User: The target is the DUF4019 domain-containing protein from Comamonas.

Target sequence: MIHRFPWLLGAALLAGAPQLLLAQERDSADEIIAAGFSVLQTIDGAQSNPRQIDPLWANTSAFVKTKMSQEEFITGIRQARARYGAISLRTWAGVIRVRHGAGSDLPEGLYANADFSTRLPNGSMIFEKVTFRQEPGGWRMIGYVPRENQ

Starting minibinder: MLLEVDVTILFNDIVYRLDDVVFDGDIPGQKTEYTAKSEDTGKTLTVILEYDPDLNDIDVYYYEPD

Co-folded model of the target and the binder:
Amino acid sequence: MIHRFPWLLGAALLAGAPQLLLAQERDSADEIIAAGFSVLQTIDGAQSNPRQIDPLWANTSAFVKTKMSQEEFITGIRQARARYGAISLRTWAGVIRVRHGAGSDLPEGLYANADFSTRLPNGSMIFEKVTFRQEPGGWRMIGYVPRENQ
Amino acid sequence: MLLEVDVTILFNDIVYRLDDVVFDGDIPGQKTEYTAKSEDTGKTLTVILEYDPDLNDIDVYYYEPD
Repeated sequence: MIHRFPWLLGAALLAGAPQLLLAQERDSADEIIAAGFSVLQTIDGAQSNPRQIDPLWANTSAFVKTKMSQEEFITGIRQARARYGAISLRTWAGVIRVRHGAGSDLPEGLYANADFSTRLPNGSMIFEKVTFRQEPGGWRMIGYVPRENQ
Repeated sequence: MLLEVDVTILFNDIVYRLDDVVFDGDIPGQKTEYTAKSEDTGKTLTVILEYDPDLNDIDVYYYEPD
């Protein structure tokens, strides 16, 4: 059986969302998974109380802040998430870390995807990817992409 | 461009790791097979990495070996 992580599809928010590694540091996968769950919980809470998403912008990558406004970023995430309504179970599926160095199309740095398999109440599955860049102060969010296919 | 990649996969309640891969994102259509290993069980997965230049993203595919 071949499994594929969801590819990144962000509206204006995810133009050029990068992948990077924390080379040789295995324990950071748990940190990235935890950060991914935290972001997803915040996004879920914003479905019933939109202002709950506002703190997410404070932890968004400086790179993203050069590309779009807070309103563009937050609205895109809320709209993408709103397509699916309630969820019944969310399970992490994978972590990909990618280091972009000199000569990359993206700013140098360490990037990570946290991928999740998410079950809806009707039994169908969607796949959610949360993307991060390592910056001073920790893993900063770059994007959120839900998909119906892997 | 050379990318340093680590992958952690949860499959059938088993965690597999593929660490310290160097992947050349400039080679069009490059698909390279790697082996991810589970320290707890000794099981492996075959992992294929593919760079998507339109998205600046790495697609990860995996399957159980024969």

All structures and binding outcomes here are computed predictions, and none is a laboratory measurement.

The first candidate is D59N. Is its predicted effect on affinity positive, negative or null?

Advisor: Null, so the parent sequence stays. Binder Asp59, in the sixth strand, has no lasting contact with the target, and neither does Asn59. The binder settles differently, but removing this charge appears to matter little.

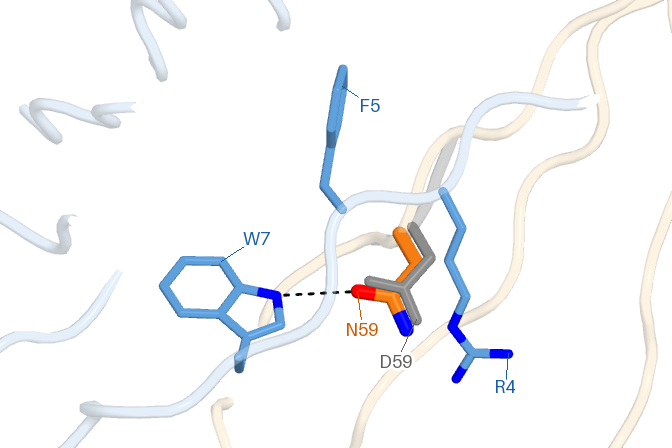
Close-up of D59N near target Arg4, Phe5 and Trp7, with the old side chain gray, the new one orange and target residues blue. Here and below, any dashes link polar atoms that lie close in one sampled model; some don't hold up in repeat predictions, and the text doesn't count them.

User: Does Y62L retain, exceed or fall short of the parent sequence's predicted binding?

Advisor: It retains it. Tyr62, on the same binder strand, only grazes target Met1 and Ile2, and leucine loses that touch. As the binder moves, its Asp59 gains a salt bridge to target Lys129, while its Glu4 and Leu10 stop packing against target Arg99 and Ala93, respectively.

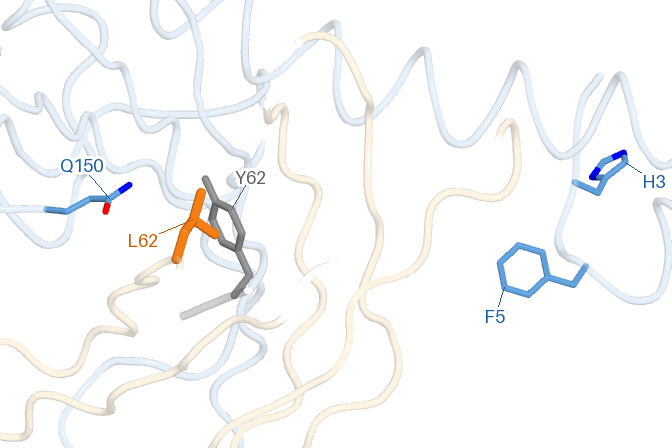
Y62L with target His3, Phe5 and Gln150.

User: Any predicted binding penalty from Y62F?

Advisor: None, and no bonus either. In an altered pose, binder Phe62 forms a backbone hydrogen bond with target His3 and rests against His3 and Phe5. These new contacts near the target's N-terminus bring no evident advantage.

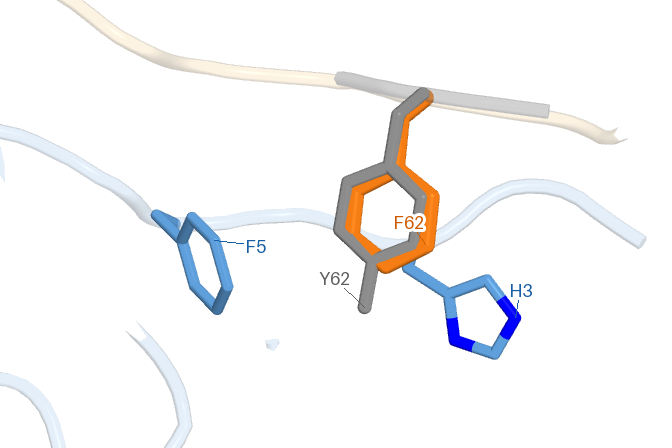
Y62F with target His3 and Phe5.

User: Is the modelled effect of I9V positive, negative or null?

Advisor: Null. In the binder's first strand, both Ile9 and the shorter valine just brush target Trp92, Ala93 and Gly94, so the extra carbon seems dispensable. The binder repositions, gaining the bridge from its Asp59 to target Lys129 and losing its Leu10 packing against target Ala93.

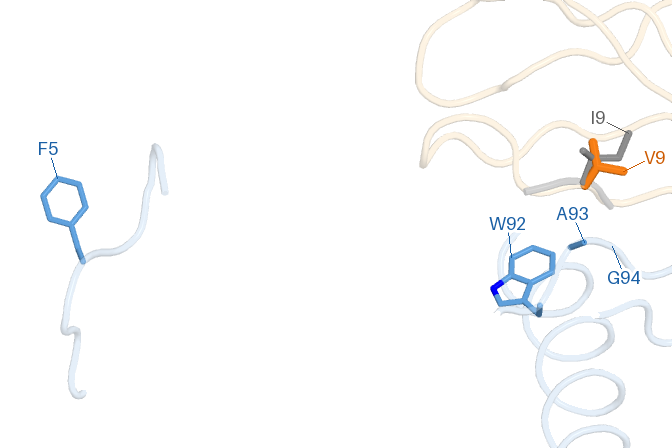
I9V with target Phe5, Trp92, Ala93 and Gly94.

User: How does L55A compare with the parent sequence?

Advisor: It is expected to bind about equally. Binder Leu55 sits in a loop and makes no consistent target contact. Alanine makes none either, so although the pose changes, trimming the side chain probably removes nothing the interface uses.

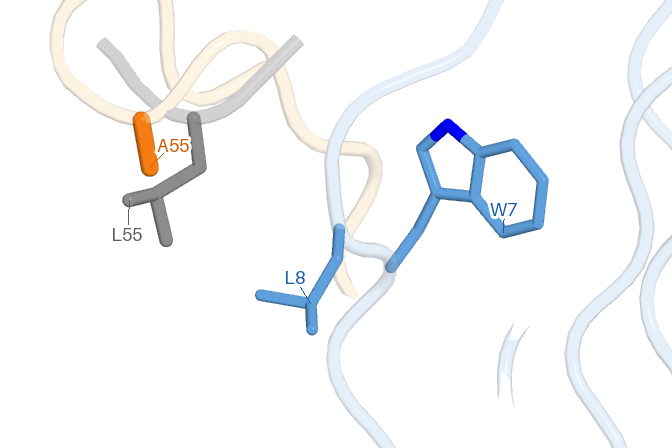
L55A with target Trp7 and Leu8.

User: Does E4L carry a predicted cost?

Advisor: No cost, and no gain. Binder Glu4, in the first strand, lies against target Arg99 and hydrogen-bonds to it backbone to backbone. Leucine loses the packing in a shifted pose but keeps the bond, which may be the more important contact.

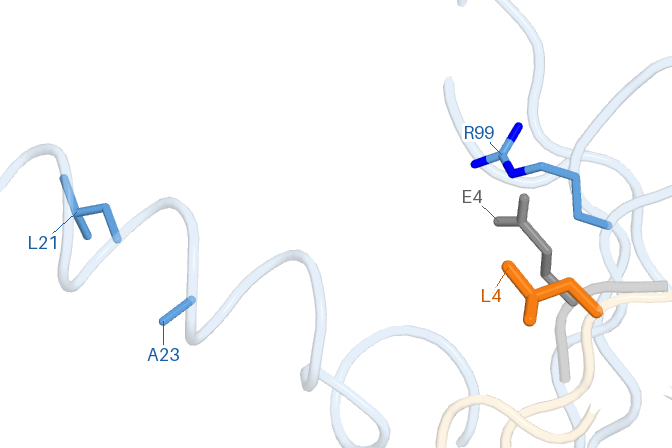
E4L with target Leu21, Ala23 and Arg99.

User: Is L10E predicted to raise affinity, lower it or leave it alone?

Advisor: Lower it, so Leu10 stays. This first-strand binder residue packs against target Trp92 and Ala93 and shares a backbone hydrogen bond with Ala93. Glutamate, with the binder displaced, loses only the Ala93 packing. Other candidates lose that harmlessly, so the likelier problem is a charged group beside tryptophan's greasy ring.

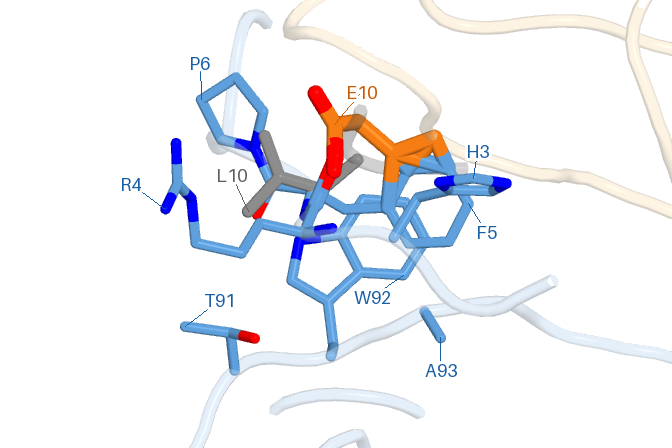
L10E with target His3, Arg4, Phe5, Pro6, Thr91, Trp92 and Ala93.

User: Does E4P match, beat or trail the parent sequence in modelled binding?

Advisor: It matches it. Binder Pro4 keeps both the packing and the backbone bond with target Arg99, presumably through its carbonyl, since proline has no amide hydrogen. The pose adjusts: binder Asp59 bridges to target Lys129 and Arg147, binder Tyr61 meets target Gln150, and binder Leu10 leaves target Ala93.

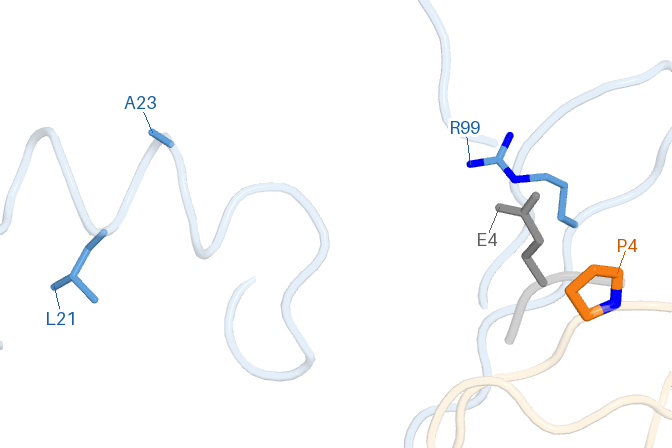
E4P with target Leu21, Ala23 and Arg99.

User: Is there a predicted penalty for R17K?

Advisor: Neither a penalty nor a bonus. Arg17, in the binder's second strand, leans on target Arg26 and sits near the like charges of Arg26 and Arg97. Lysine loses contact as the binder moves, so reduced repulsion may offset the lost packing.

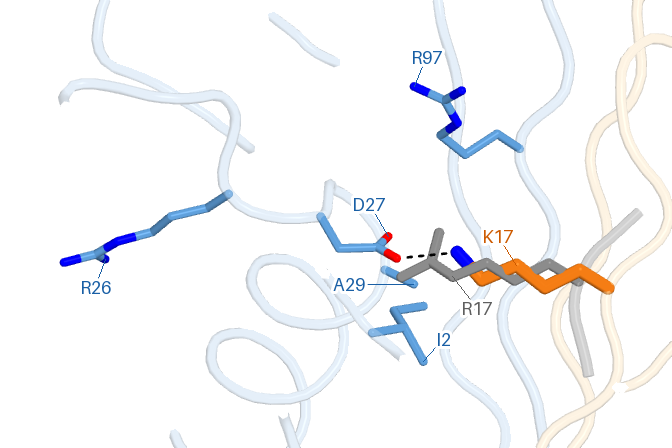
R17K with target Ile2, Arg26, Asp27, Ala29 and Arg97.

User: Which way does Y63E move predicted affinity?

Advisor: Neither way. Binder position 63, in the sixth strand, has no persistent target contact as tyrosine or glutamate. In the new pose, binder Tyr62 hydrogen-bonds to target Gln150 and binder Leu10 stops packing against target Ala93, with no net benefit.

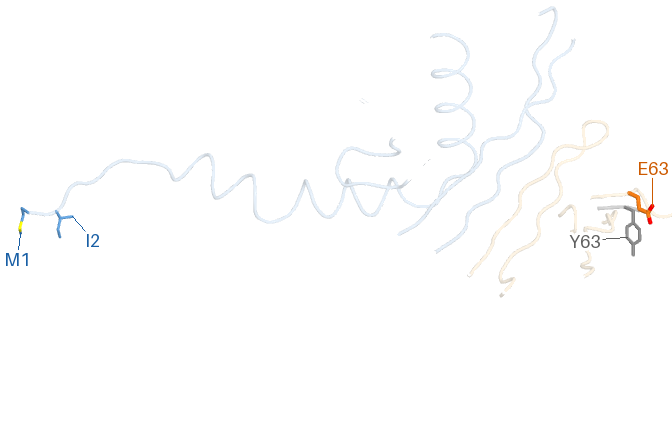
Y63E with target Met1 and Ile2.

User: Does D6V retain, exceed or fall short of the parent sequence's computed binding?

Advisor: It falls short and is dropped. Binder Asp6, in the first strand, packs against target Arg97 and pairs with its backbone. Valine keeps both interactions in a changed pose, so those contacts don't explain the loss. Plausibly, a negative side chain suits the positive arginine better than a hydrophobic one.

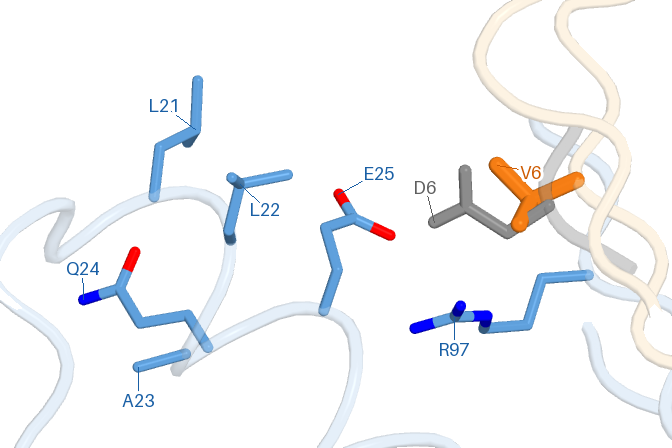
D6V with target Leu21, Leu22, Ala23, Gln24, Glu25 and Arg97.

User: Any modelled penalty from E4N?

Advisor: None, nor any improvement. The binder shifts, and its Asn4 gives up the packing against target Arg99 while holding the backbone hydrogen bond. Leucine, proline and asparagine all preserve that bond, which suggests the main chain does most of the work here.

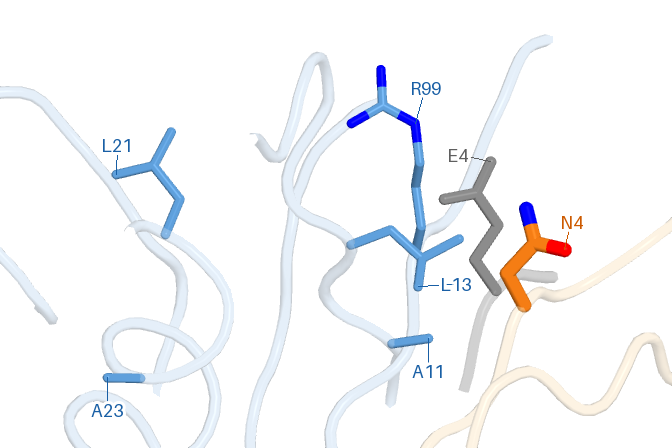
E4N with target Ala11, Leu13, Leu21, Ala23 and Arg99.

User: Is the expected effect of D59S positive, negative or null?

Advisor: Null. The pose differs, but binder Ser59 holds no regular contact with the target, just like the parent's aspartate. Together with D59N, this suggests a polar residue here needs no charge.

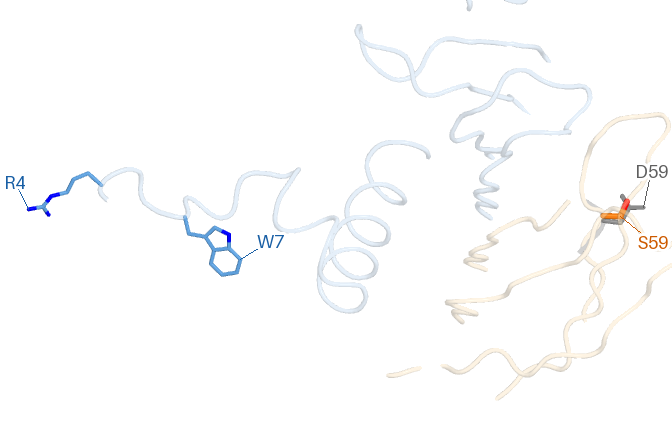
D59S with target Arg4 and Trp7.

User: Does D57K keep, improve or weaken predicted binding?

Advisor: It keeps it. Binder Asp57, in the sixth strand, hydrogen-bonds to target Asn113 and forms a salt bridge with target Lys129. Lysine loses both, and the binder moves, taking its Leu10 side chain off target Ala93. The contacts don't explain this tolerance, though exposed polar pairs often contribute little because water competes for them.

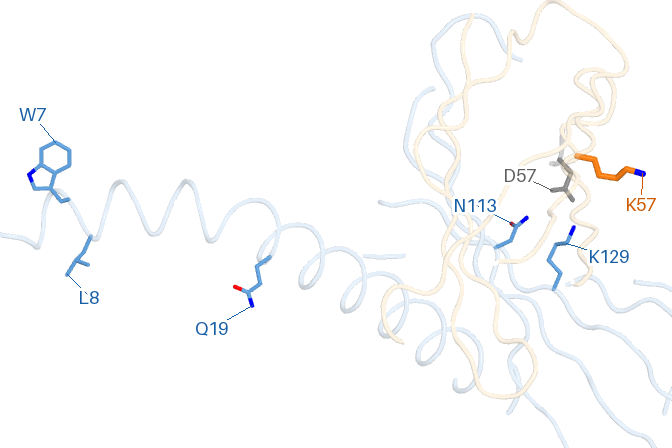
D57K with target Trp7, Leu8, Gln19, Asn113 and Lys129.

User: Any predicted binding penalty from Y62W?

Advisor: None; it's a bonus, and this candidate becomes the parent sequence. Where binder Tyr62 skims target Met1 and Ile2, tryptophan packs against target Ala93. The binder resettles, and its Leu10 gives up packing on that alanine. The larger ring probably covers this small hydrophobic spot in a way tyrosine, leucine and phenylalanine do not.

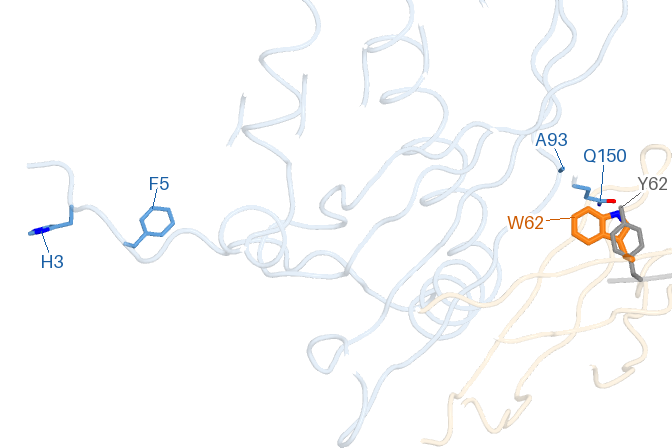
Y62W with target His3, Phe5, Ala93 and Gln150.

User: On that new parent sequence, is the predicted effect of V7A positive, negative or null?

Advisor: Positive, so it is carried forward along with Y62W. Binder Val7, in the first strand, rests on target Ile96, and alanine still does. Elsewhere, binder Arg17 is no longer close to the like charge of target Arg97. A snugger fit of the smaller side chain or the eased repulsion could be responsible, but the contacts don't settle which.

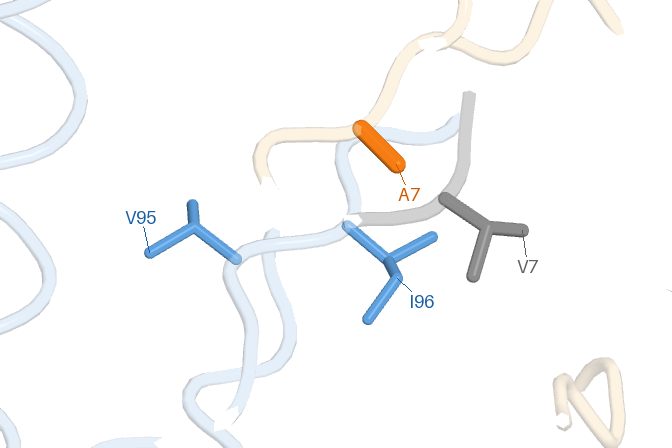
V7A with target Val95 and Ile96.

User: Does R17Y retain, exceed or fall short of this parent's modelled binding?

Advisor: It retains it, and the parent sequence stands. Binder Arg17 now only brushes target Glu25, and tyrosine makes no stable contact. The position appears too peripheral for the swap from charged to aromatic to matter.

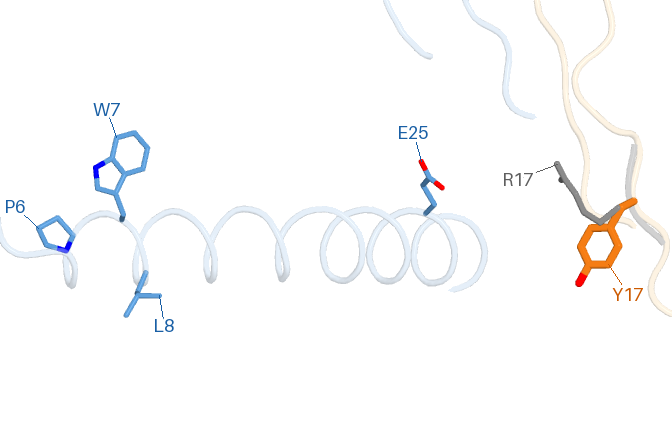
R17Y with target Pro6, Trp7, Leu8 and Glu25.

User: Does L55E cost anything in predicted affinity?

Advisor: No, and it adds nothing. Binder Leu55 stays clear of the target, while glutamate lightly touches target Val145 and Arg147. It forms no salt bridge with that arginine, and so glancing a contact is probably too weak to help.

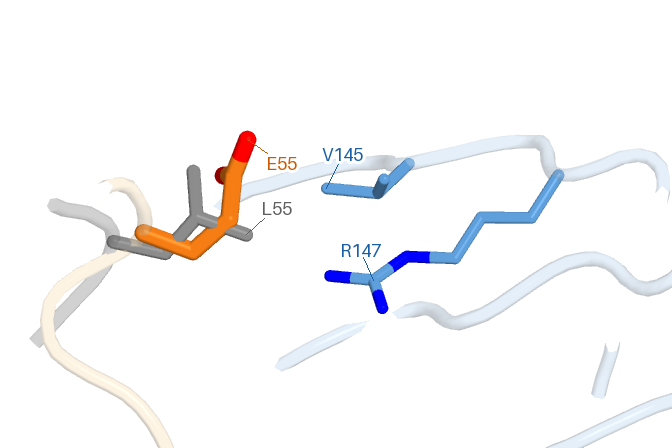
L55E with target Val145 and Arg147.

User: Is the computed effect of S38H positive, negative or null?

Advisor: Null. Binder Ser38 lies in the fourth strand, away from the interface, and the bulkier histidine doesn't engage the target either.

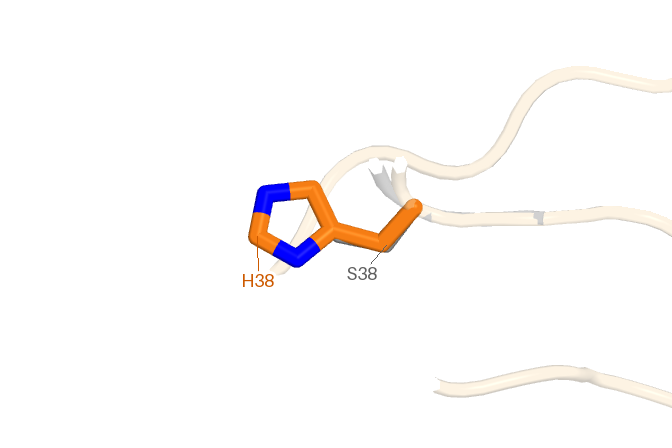
S38H, with the old binder laid onto the new pose and no target residue near enough to draw.

User: Which design is best overall, and what does this target want from a binder?

Advisor: The best is V7A/Y62W, predicted to bind far better than the starting design, with a confidently modelled interface.

Final sequence: MLLEVDATILFNDIVYRLDDVVFDGDIPGQKTEYTAKSEDTGKTLTVILEYDPDLNDIDVYWYEPD

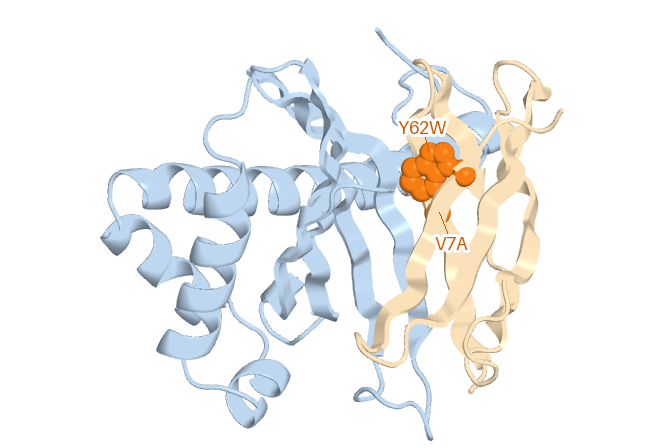
The whole final complex, with the target pale blue, the binder pale orange and the side chains that differ from the start as orange spheres.

The predictions favor a binder that pairs its first strand with the target's strand from Ala93 to Arg99. Binder Glu4, Asp6, Thr8 and Leu10 make backbone hydrogen bonds to target Arg99, Arg97, Val95 and Ala93, respectively. Glu4 and Asp6 also form salt bridges with their arginines in the final model, though position 4 accepts varied side chains in the starting design while position 6 appears to prefer its acid.

Nonpolar packing supports that pairing. Binder Leu3, Val5 and Ile58 cover target Val98, and binder Ala7 and Val60 meet target Ile96. Of the changes tried, the predictions favor small alanine at 7, hydrophobic leucine at 10 against target Trp92, and tryptophan at 62 over target Ala93.

They disfavor replacing binder Asp6 with valine or putting glutamate at 10. Changes at binder positions 9, 17, 38, 55, 59 and 63 make little predicted difference, as does reversing the charge at 57, so an added or lost contact at the margins is a poor guide by itself.